Mutations in a nanobody modelled against archaeal ribonuclease P protein component 2

The starting design is a nanobody (VHH) that finds no reliably predicted position on its target, archaeal ribonuclease P protein component 2. The target is a subunit of the enzyme that trims the 5′ ends of precursor tRNAs. All structures and binding outcomes here are computed, with no measurements behind them.

Target sequence: MADKKKSLKPIPPTLRGKKRYVKFEFISDQALKEESVKKAIWSVFRGVFGEKGIAEQKLWVVKWNSVKNQGILRCSHNEEENVKTGLLFLDNVDKQEIIPLILKVSGSLKKLKEN

Starting nanobody: EVQLVESGGGLVQPGGSLRLSCAASGRTFSDYIMAWYRQAPGKGRELVAGINRRGTTLYADSVKGRFTISRDNAKNTLYLQMNSLRPEDTAVYYCAAFVARGRGYSLRYTDSVDYWGQGTLVTVSS

Here is the predicted structure of the unmutated complex.
């Protein structure tokens, strides 16, 4: 019986419905406060996906750098396209016009933090 | 100040297509975030699709792949191309504009909408 420890291959953590990280920038003339960025993101995502949808996405603002106007969102890996769409839809934060850019997507937070 | 007038609604068979139009007043149409909402009998008003000032779009899951929102800023007109229509798409469709930048906006909270059209009825029935 050769099926004891070989019955299942482990699925890599990044493939088992784990996390996805989306690094983004909001191009703006002004440094944007983290709280304003969170409110804008939350407002759009709640409008599109509802409270239940956001909870299932496990959406979280991991980091915001107000000097660069760059941030990292975390979500469930299968929600990546929805998260990018929501970010790209934003055109203002707290009355400040912005242009969103998706900088990088990764299953690893460490790969995104070096900037 | 801003007036929105929808047109293009009607009766269509399942699987058919319709194109809705929304004519907007004002030379600043390009400054509006625009959206389509719908209200089915006995239900609340729900988001169908949105398009921001740069032309970026988003859609409710129930219409993705079947509906296309677009805008023509030169003609001050918002469009909704509806393909592969189903009986559950039967509703009054409303054009909406978001003008008040100071409040922020939320497409789910209809109290964020600054201007509404009067609606156009779409009926999908065999």
């Amino acid at each position: 019986m050769a099926d004891k420890k070989k019955s299942l291959k482990p699925i890599p953590p990044t493939l088992r419905g784990k996390k996805r990280y989306v690094k983004f920038e909001f191009i703006s003339d002004q440094a944007l406060k983290e709280e304003s960025v969170k409110k804008a993101i939350w407002s759009v995502f709640r409008g599109v996906f509802g409270e239940k949808g956001i909870a299932e996405q496990k959406l979280w603002v991991v980091k915001w750098n107000s000097v660069k106007n760059q941030g990292i969102l975390r979500c469930s890996h299968n929600e990546e396209e929805n998260v990018k769409t929501g970010l790209l839809f934003l055109d203002n934060v707290d009355k400040q016009e912005i242009i969103p850019l998706i900088l990088k997507v990764s299953g690893s937070l460490k790969k995104l933090k070096e900037n | 100040e801003v007036q929105l007038v929808e047109s293009g609604g009607g009766l269509v068979q399942p699987g058919g297509s319709l194109r809705l139009s929304c004519a907007a007043s004002g030379r600043t149409f390009s400054d509006y975030i625009m959206a389509w909402y719908r209200q089915a009998p006995g239900k609340g008003r729900e988001l169908v699709a949105g398009i921001n000032r740069r032309g970026t779009t988003l859609y409710a899951d129930s219409v993705k792949g079947r509906f296309t929102i677009s805008r023509d800023n030169a003609k001050n007109t918002l469009y909704l191309q509806m393909n592969s229509l189903r009986p559950e798409d039967t509703a009054v469709y409303y054009c909406a504009a978001f003008v008040a930048r100071g409040r922020g906006y939320s497409l789910r909270y209809t109290d964020s909408v600054d201007y509404w059209g009067q609606g156009t009825l779409v009926t999908v029935s065999s």

Residues are numbered sequentially along each chain, not by an antibody scheme. Each mutant is made from the best design so far, called the parent, and compared with it.

1. The binder's CDR3 takes two mutations, Gly102 to Pro and Tyr105 to Ser, which together appear to compromise predicted binding. Proline restricts a flexible backbone and serine removes an aromatic ring, but neither design is placed securely enough to trace the loss to a contact. The parent is kept.

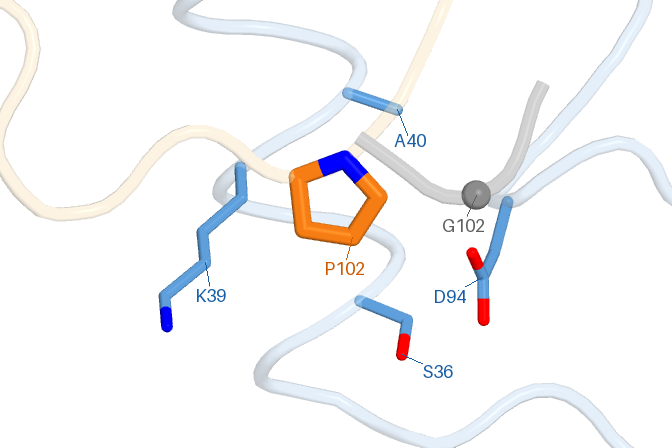
Gly102 to Pro near target Ser36, Lys39, Ala40 and Asp94, with the parent laid onto the mutant's pose, the old side chain gray, the new one orange and target residues blue. These views use one predicted model apiece and draw its polar contacts as dashes; the text counts only contacts that most of the models share.

2. Asn52 to Lys, in the binder's CDR2, is predicted to be an affinity-reducing change. A short neutral amide becomes a long, positively charged side chain. Without a dependable pose for either design the cause is unclear, and the mutation is dropped.

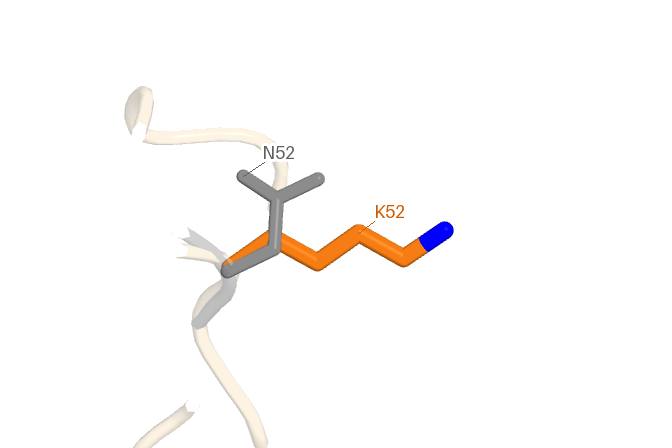
Asn52 to Lys, with the parent laid onto the mutant's pose and no target residue near enough to draw.

3. If the binder undergoes Thr56 to Lys in CDR2, the complex is expected to form less readily. Lysine adds length and charge in place of a compact hydroxyl-bearing residue, but the binder's placement is uncertain before and after. Threonine stays.

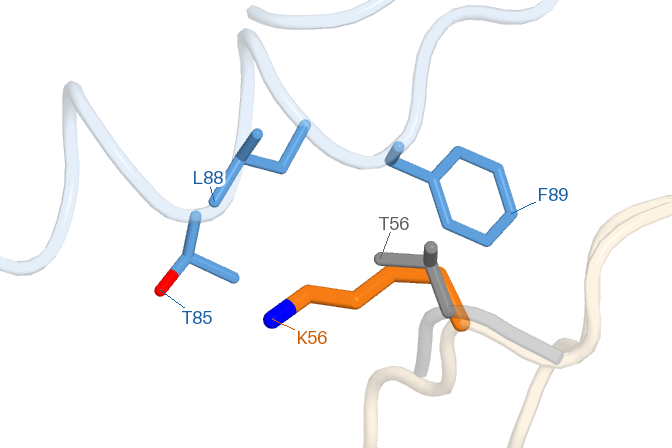
Thr56 to Lys beside target Thr85, Leu88 and Phe89.

4. Ile51 to Phe, also in CDR2, renders the modelled binder less sticky toward the target. The side chain remains hydrophobic but becomes larger and aromatic. Neither design docks convincingly, so contacts offer no explanation, and the parent stands.

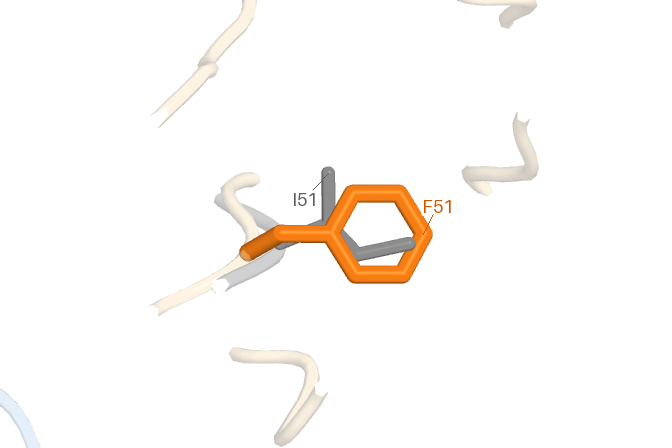
Ile51 to Phe, with the parent superposed on the mutant and no target residue within drawing range.

5. With Arg108 to Leu in CDR3, the binder's predicted affinity rises sharply. A credible pose emerges where the parent had none, and binder Leu108 rests against target Val48 and Phe49. These helical residues form a hydrophobic patch, which probably suits leucine much better than a charged arginine. The mutant becomes the parent.

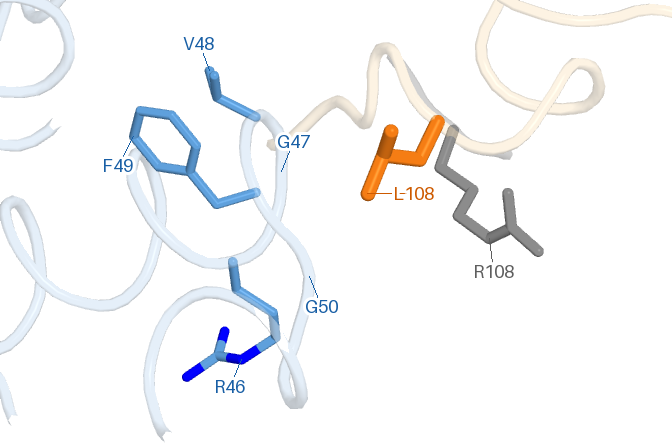
Arg108 to Leu beside target Arg46 through Gly50, with the parent laid onto the mutant's pose.

6. Ile33 to Tyr in the binder's CDR1 is tried with Gly50 to Gln in its CDR2; computed binding drops steeply. In the parent, Ile33 lies against target Phe89, and binder Gly50 grazes the same residue. The mutant loses its defined pose. Two larger residues may crowd Phe89, although this pair alone cannot apportion the blame. Both are discarded.

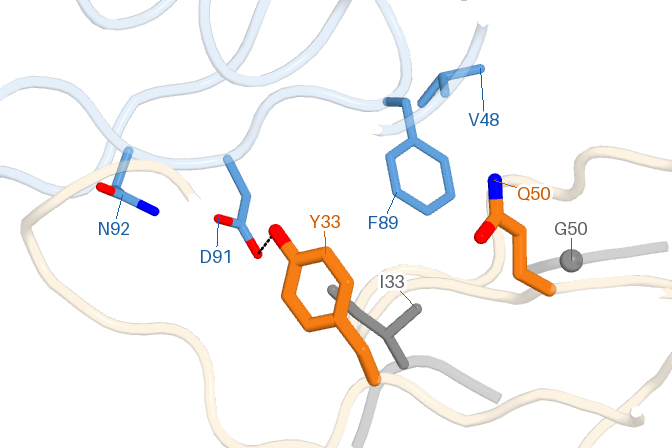
Binder Ile33 to Tyr and Gly50 to Gln, with target Val48, Phe89, Asp91 and Asn92.

7. In the predictions, Tyr105 to Ser alone appears to be about neutral. The binder's tyrosine lies against target Phe89, whereas the serine meets target Lys39 in a shifted pose. Binder Thr56 loses its hydrogen bond to the backbone of target Leu88, and binder Ser106 and Leu107 lose theirs to target Gly47. In exchange, binder Leu108 and Tyr109 gain packing against target Phe89 and Arg46, respectively. The gains may offset the losses, and the parent is retained.

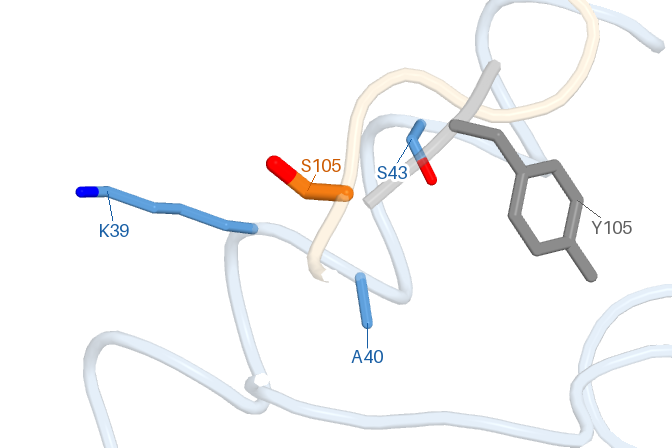
Tyr105 to Ser near target Lys39, Ala40 and Ser43, with the parent superposed on the mutant.

8. The binder's Ile33 to Tyr mutation, on its own, is computed to reduce affinity. Tyrosine keeps the contact with target Phe89 and also reaches target Asp91, hydrogen bonding to its backbone and side chain. The pose shifts, bringing binder Tyr105 against target Ser36, Lys39 and Ala40, but breaking the bonds to the backbone of target Leu88 and Gly47. The new contacts apparently do not repay that loss, so isoleucine stays.

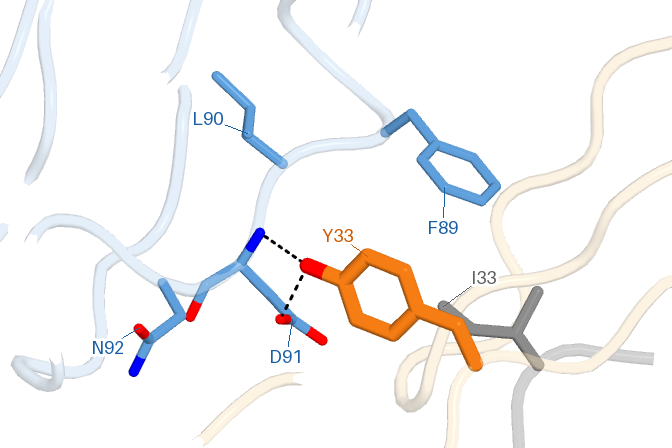
Ile33 to Tyr beside target Phe89, Leu90, Asp91 and Asn92.

9. If CDR2 takes both Ile51 to Leu and Thr56 to Gln, the complex is predicted to form less readily. Binder residue 51 only brushes target Phe89 in either form. Binder Thr56 packs against target Leu88 and Phe89 and hydrogen bonds to the Leu88 backbone, while glutamine keeps only the Leu88 packing. The main-chain bond between binder Leu107 and target Gly47 also disappears. The shorter threonine may fit better, though the two mutations are not separated. Neither is kept.

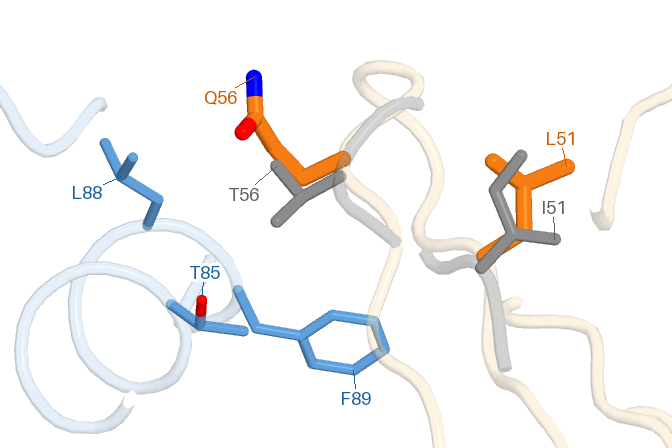
Thr56 to Gln and Ile51 to Leu, with target Thr85, Leu88 and Phe89.

10. Gly50 to Leu in CDR2 makes the binder far less sticky toward the target in the model. The glycine sits at the edge of target Phe89, and with leucine no reliable pose remains. Glutamine here accompanied a similar collapse in mutant 6, which suggests that there is little room for a bulky side chain, polar or hydrophobic. Glycine is retained.

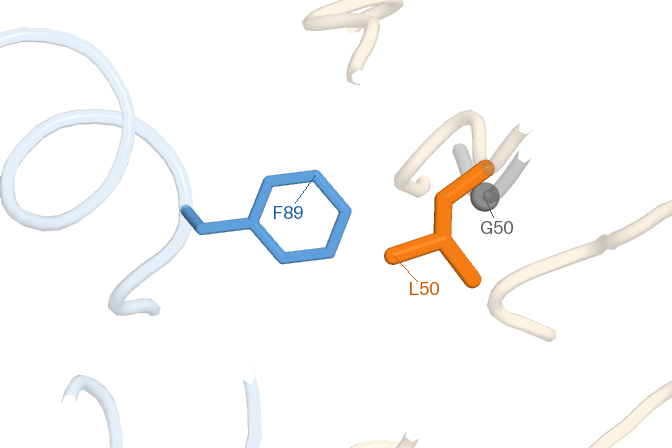
Binder Gly50 to Leu beside target Phe89.

11. With Gly102 to Trp and Tyr109 to Asp in CDR3, the binder's computed affinity rises. Gly102 scarcely reaches target Lys95, whereas the broad tryptophan ring lies against target Asn92 and Lys95. Binder residue 109 has no consistent target contact as either tyrosine or aspartate. The added packing is a plausible contributor, but neither mutation is tested alone, so the credit belongs to the pair. Both are carried forward.

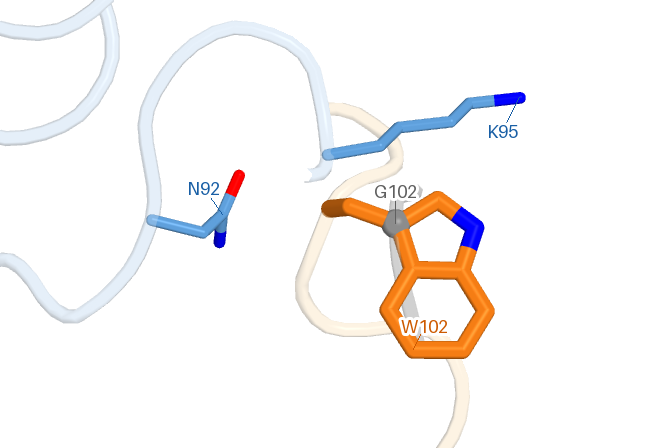
Gly102 to Trp beside target Asn92 and Lys95.

12. Leu58 to Phe is tried in the binder's CDR2; modelled binding holds roughly steady. Leucine touches target Val48 and Phe89, while phenylalanine touches target Val48 and Phe49. Binder Leu107 moves its packing from Phe89 to Val48, binder Leu108 leaves Val48, and binder Arg54 loses a hydrogen bond to the backbone of target Ile98. The patch seems to accept either hydrophobic residue by redistributing contacts. The parent keeps leucine.

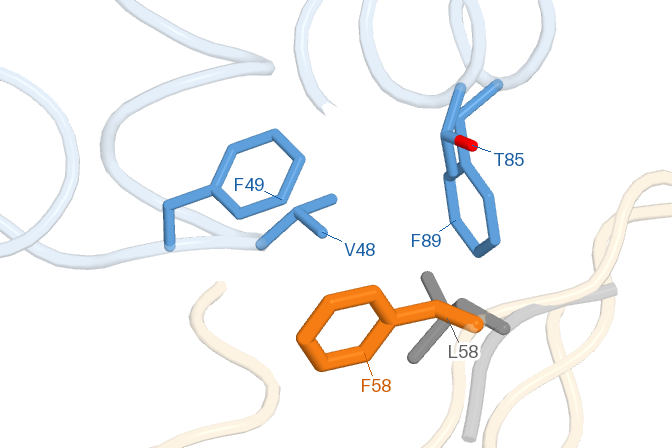
Leu58 to Phe among target Val48, Phe49, Thr85 and Phe89.

13. If the binder undergoes Arg53 to Glu in CDR2, the complex is expected to form more readily. The local contacts do not explain this: arginine makes salt bridges with target Asp91 and Glu97, whereas glutamate puts a like charge near Asp91. Elsewhere, binder Asn52 moves its hydrogen bond from the backbone of target Phe89 to that of Leu88, and binder Thr56 gains contact with target Thr85. Binder Ile33 and Arg54 lose their packing against target Phe89 and Asp91, respectively. A better seating of CDR2 may outweigh the repulsion. This mutant becomes the parent.

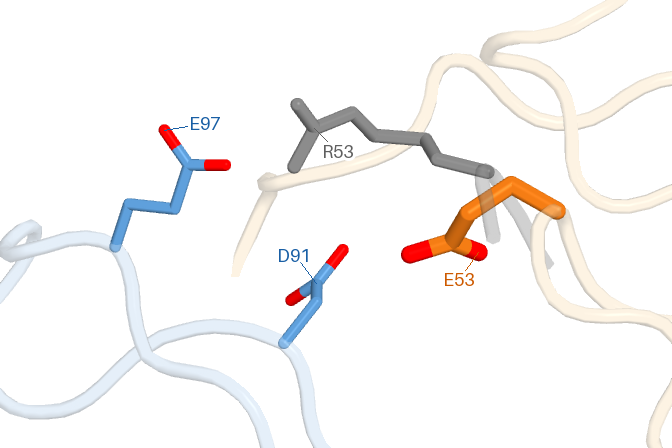
Arg53 to Glu beside target Asp91 and Glu97.

14. Two reversions in the binder, Trp102 to Gly and Leu108 to Arg, together appear to weaken predicted binding. In this parent Trp102 only skims target Asp91 and Asn92, as does the glycine replacing it. Leu108 rests on target Phe49, and arginine trades that contact for a hydrogen bond to the backbone of target Val48. Lost hydrophobic packing would agree with mutant 5, although a contribution from residue 102 cannot be excluded. Both reversions are rejected.

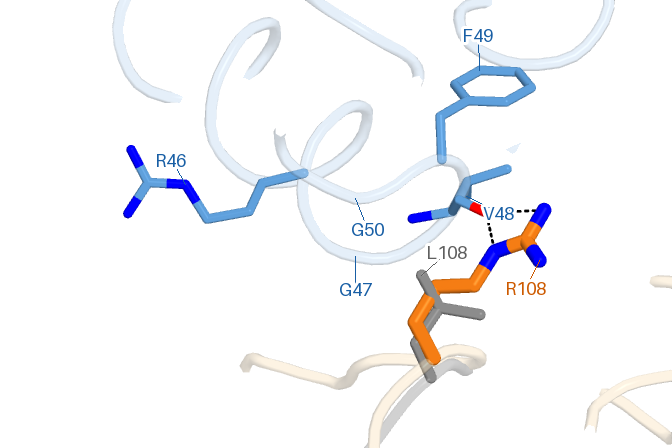
Leu108 to Arg beside target Arg46, Gly47, Val48, Phe49 and Gly50.

15. Tyr105 to Asn in the binder's CDR3 is modelled as an affinity-reducing change. Tyrosine now hydrogen bonds to the backbone of target Phe89, while the shorter asparagine makes only glancing contact with target Gly47. Binder Thr56 also loses touch with target Thr85. Reach may matter in this pose; serine was tolerated in mutant 7, but in an earlier parent and with a shift that brought other contacts. Tyrosine stays.

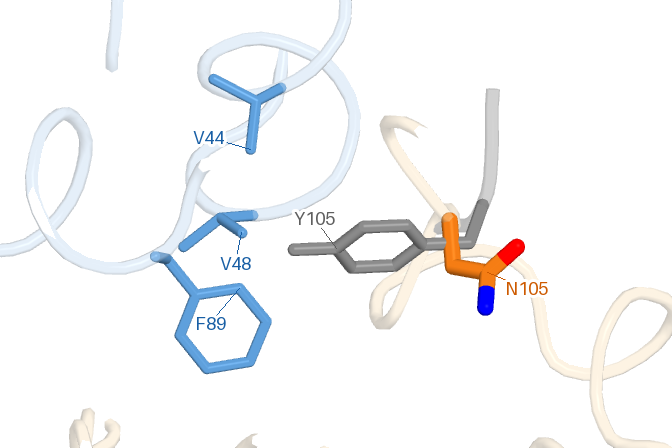
Tyr105 to Asn near target Val44, Val48 and Phe89.

16. With Asn52 to Met in the binder, the complex is predicted to form far less readily. Asparagine hydrogen bonds to the backbone of target Leu88 while lying against target Phe89. The methionine mutant cannot be placed with confidence. Its side chain is longer and cannot donate that bond, and either feature could unseat CDR2. The parent is unchanged.

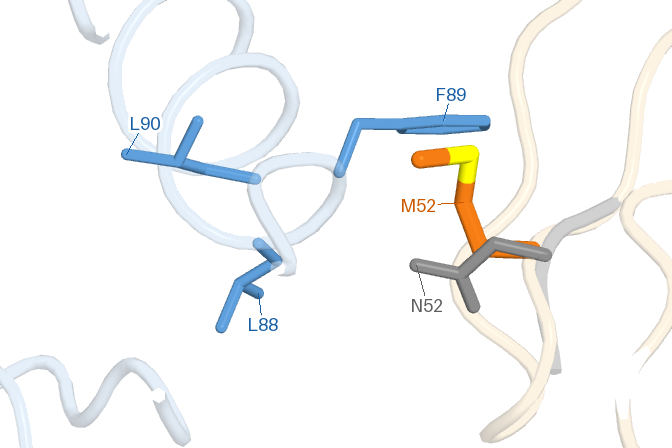
Asn52 to Met near target Leu88, Phe89 and Leu90, with the mutant laid onto the parent's pose.

17. Asn52 to Phe leaves the modelled binder much less sticky toward the target. A ring might in principle stack with target Phe89, but it removes the amide that bonds to target Leu88, and no trustworthy pose results. Lysine, methionine and phenylalanine all fare worse than asparagine, suggesting a need for a compact polar residue. Asparagine is kept.

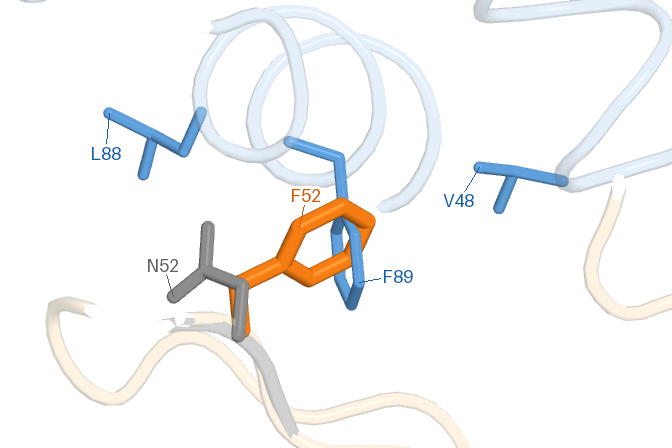
Asn52 to Phe near target Val48, Leu88 and Phe89, with the mutant superposed on the parent.

18. With Leu107 to Tyr in CDR3, the binder's predicted affinity falls. Leucine makes a main-chain hydrogen bond with target Gly47. In a shifted pose, tyrosine instead packs against target Ser43, Val44, Phe89, Leu90 and Asp91 and hydrogen bonds to Asp91 and Asn92. Binder Ile33 and Glu53 gain packing, and the bond from binder Asn52 returns from target Leu88 to Phe89. Binder Thr56 and Leu108 lose target Thr85 and Phe49, respectively. One well-connected side chain seems not to compensate for displacing its neighbours, and the mutation is dropped.

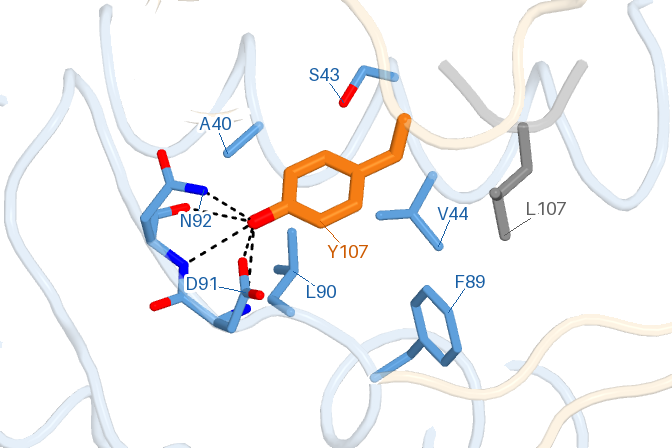
Leu107 to Tyr near target Ser43, Val44 and Phe89 through Asn92, with the parent laid onto the mutant's pose.

The best design overall is mutant 13, which carries Arg53 to Glu, Gly102 to Trp, Arg108 to Leu and Tyr109 to Asp. It is predicted to bind far better than the starting nanobody, and its interface is modelled with moderate confidence.

Final nanobody: EVQLVESGGGLVQPGGSLRLSCAASGRTFSDYIMAWYRQAPGKGRELVAGINERGTTLYADSVKGRFTISRDNAKNTLYLQMNSLRPEDTAVYYCAAFVARWRGYSLLDTDSVDYWGQGTLVTVSS

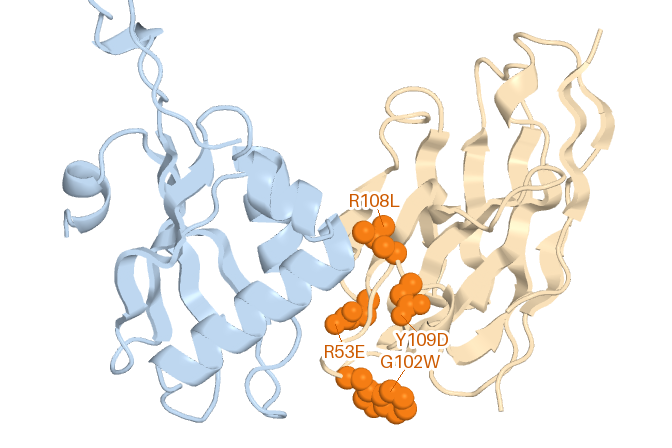
The whole final complex, with the target pale blue, the binder pale orange and side chains that differ from the start as orange spheres.

The predictions favor a binder that covers the target's hydrophobic Val48, Phe49, Leu88 and Phe89 and hydrogen bonds to the nearby backbone. In CDR3, this means a hydrophobic residue such as leucine at 108 against target Phe49, with Ser106 and the main chain of Leu107 bonded to target Gly47. Binder Tyr105 reaches the backbone of target Phe89, and binder Arg101 pairs with target Glu97, though Arg101 is never varied. In CDR2, the predictions favor glycine at 50, compact polar residues at 52 and 56 (asparagine and threonine), and accept leucine or phenylalanine at 58. They also favor binder Trp102 with Asp109 as a pair, and Glu53 over arginine for reasons the contacts leave unclear.

The predictions disfavor bulk at binder positions 50 and 52, arginine at 108 and probably longer side chains at 56. They also disfavor tyrosine at 33 or 107, which gains local contacts while shifting the binder away from its backbone hydrogen bonds to the target.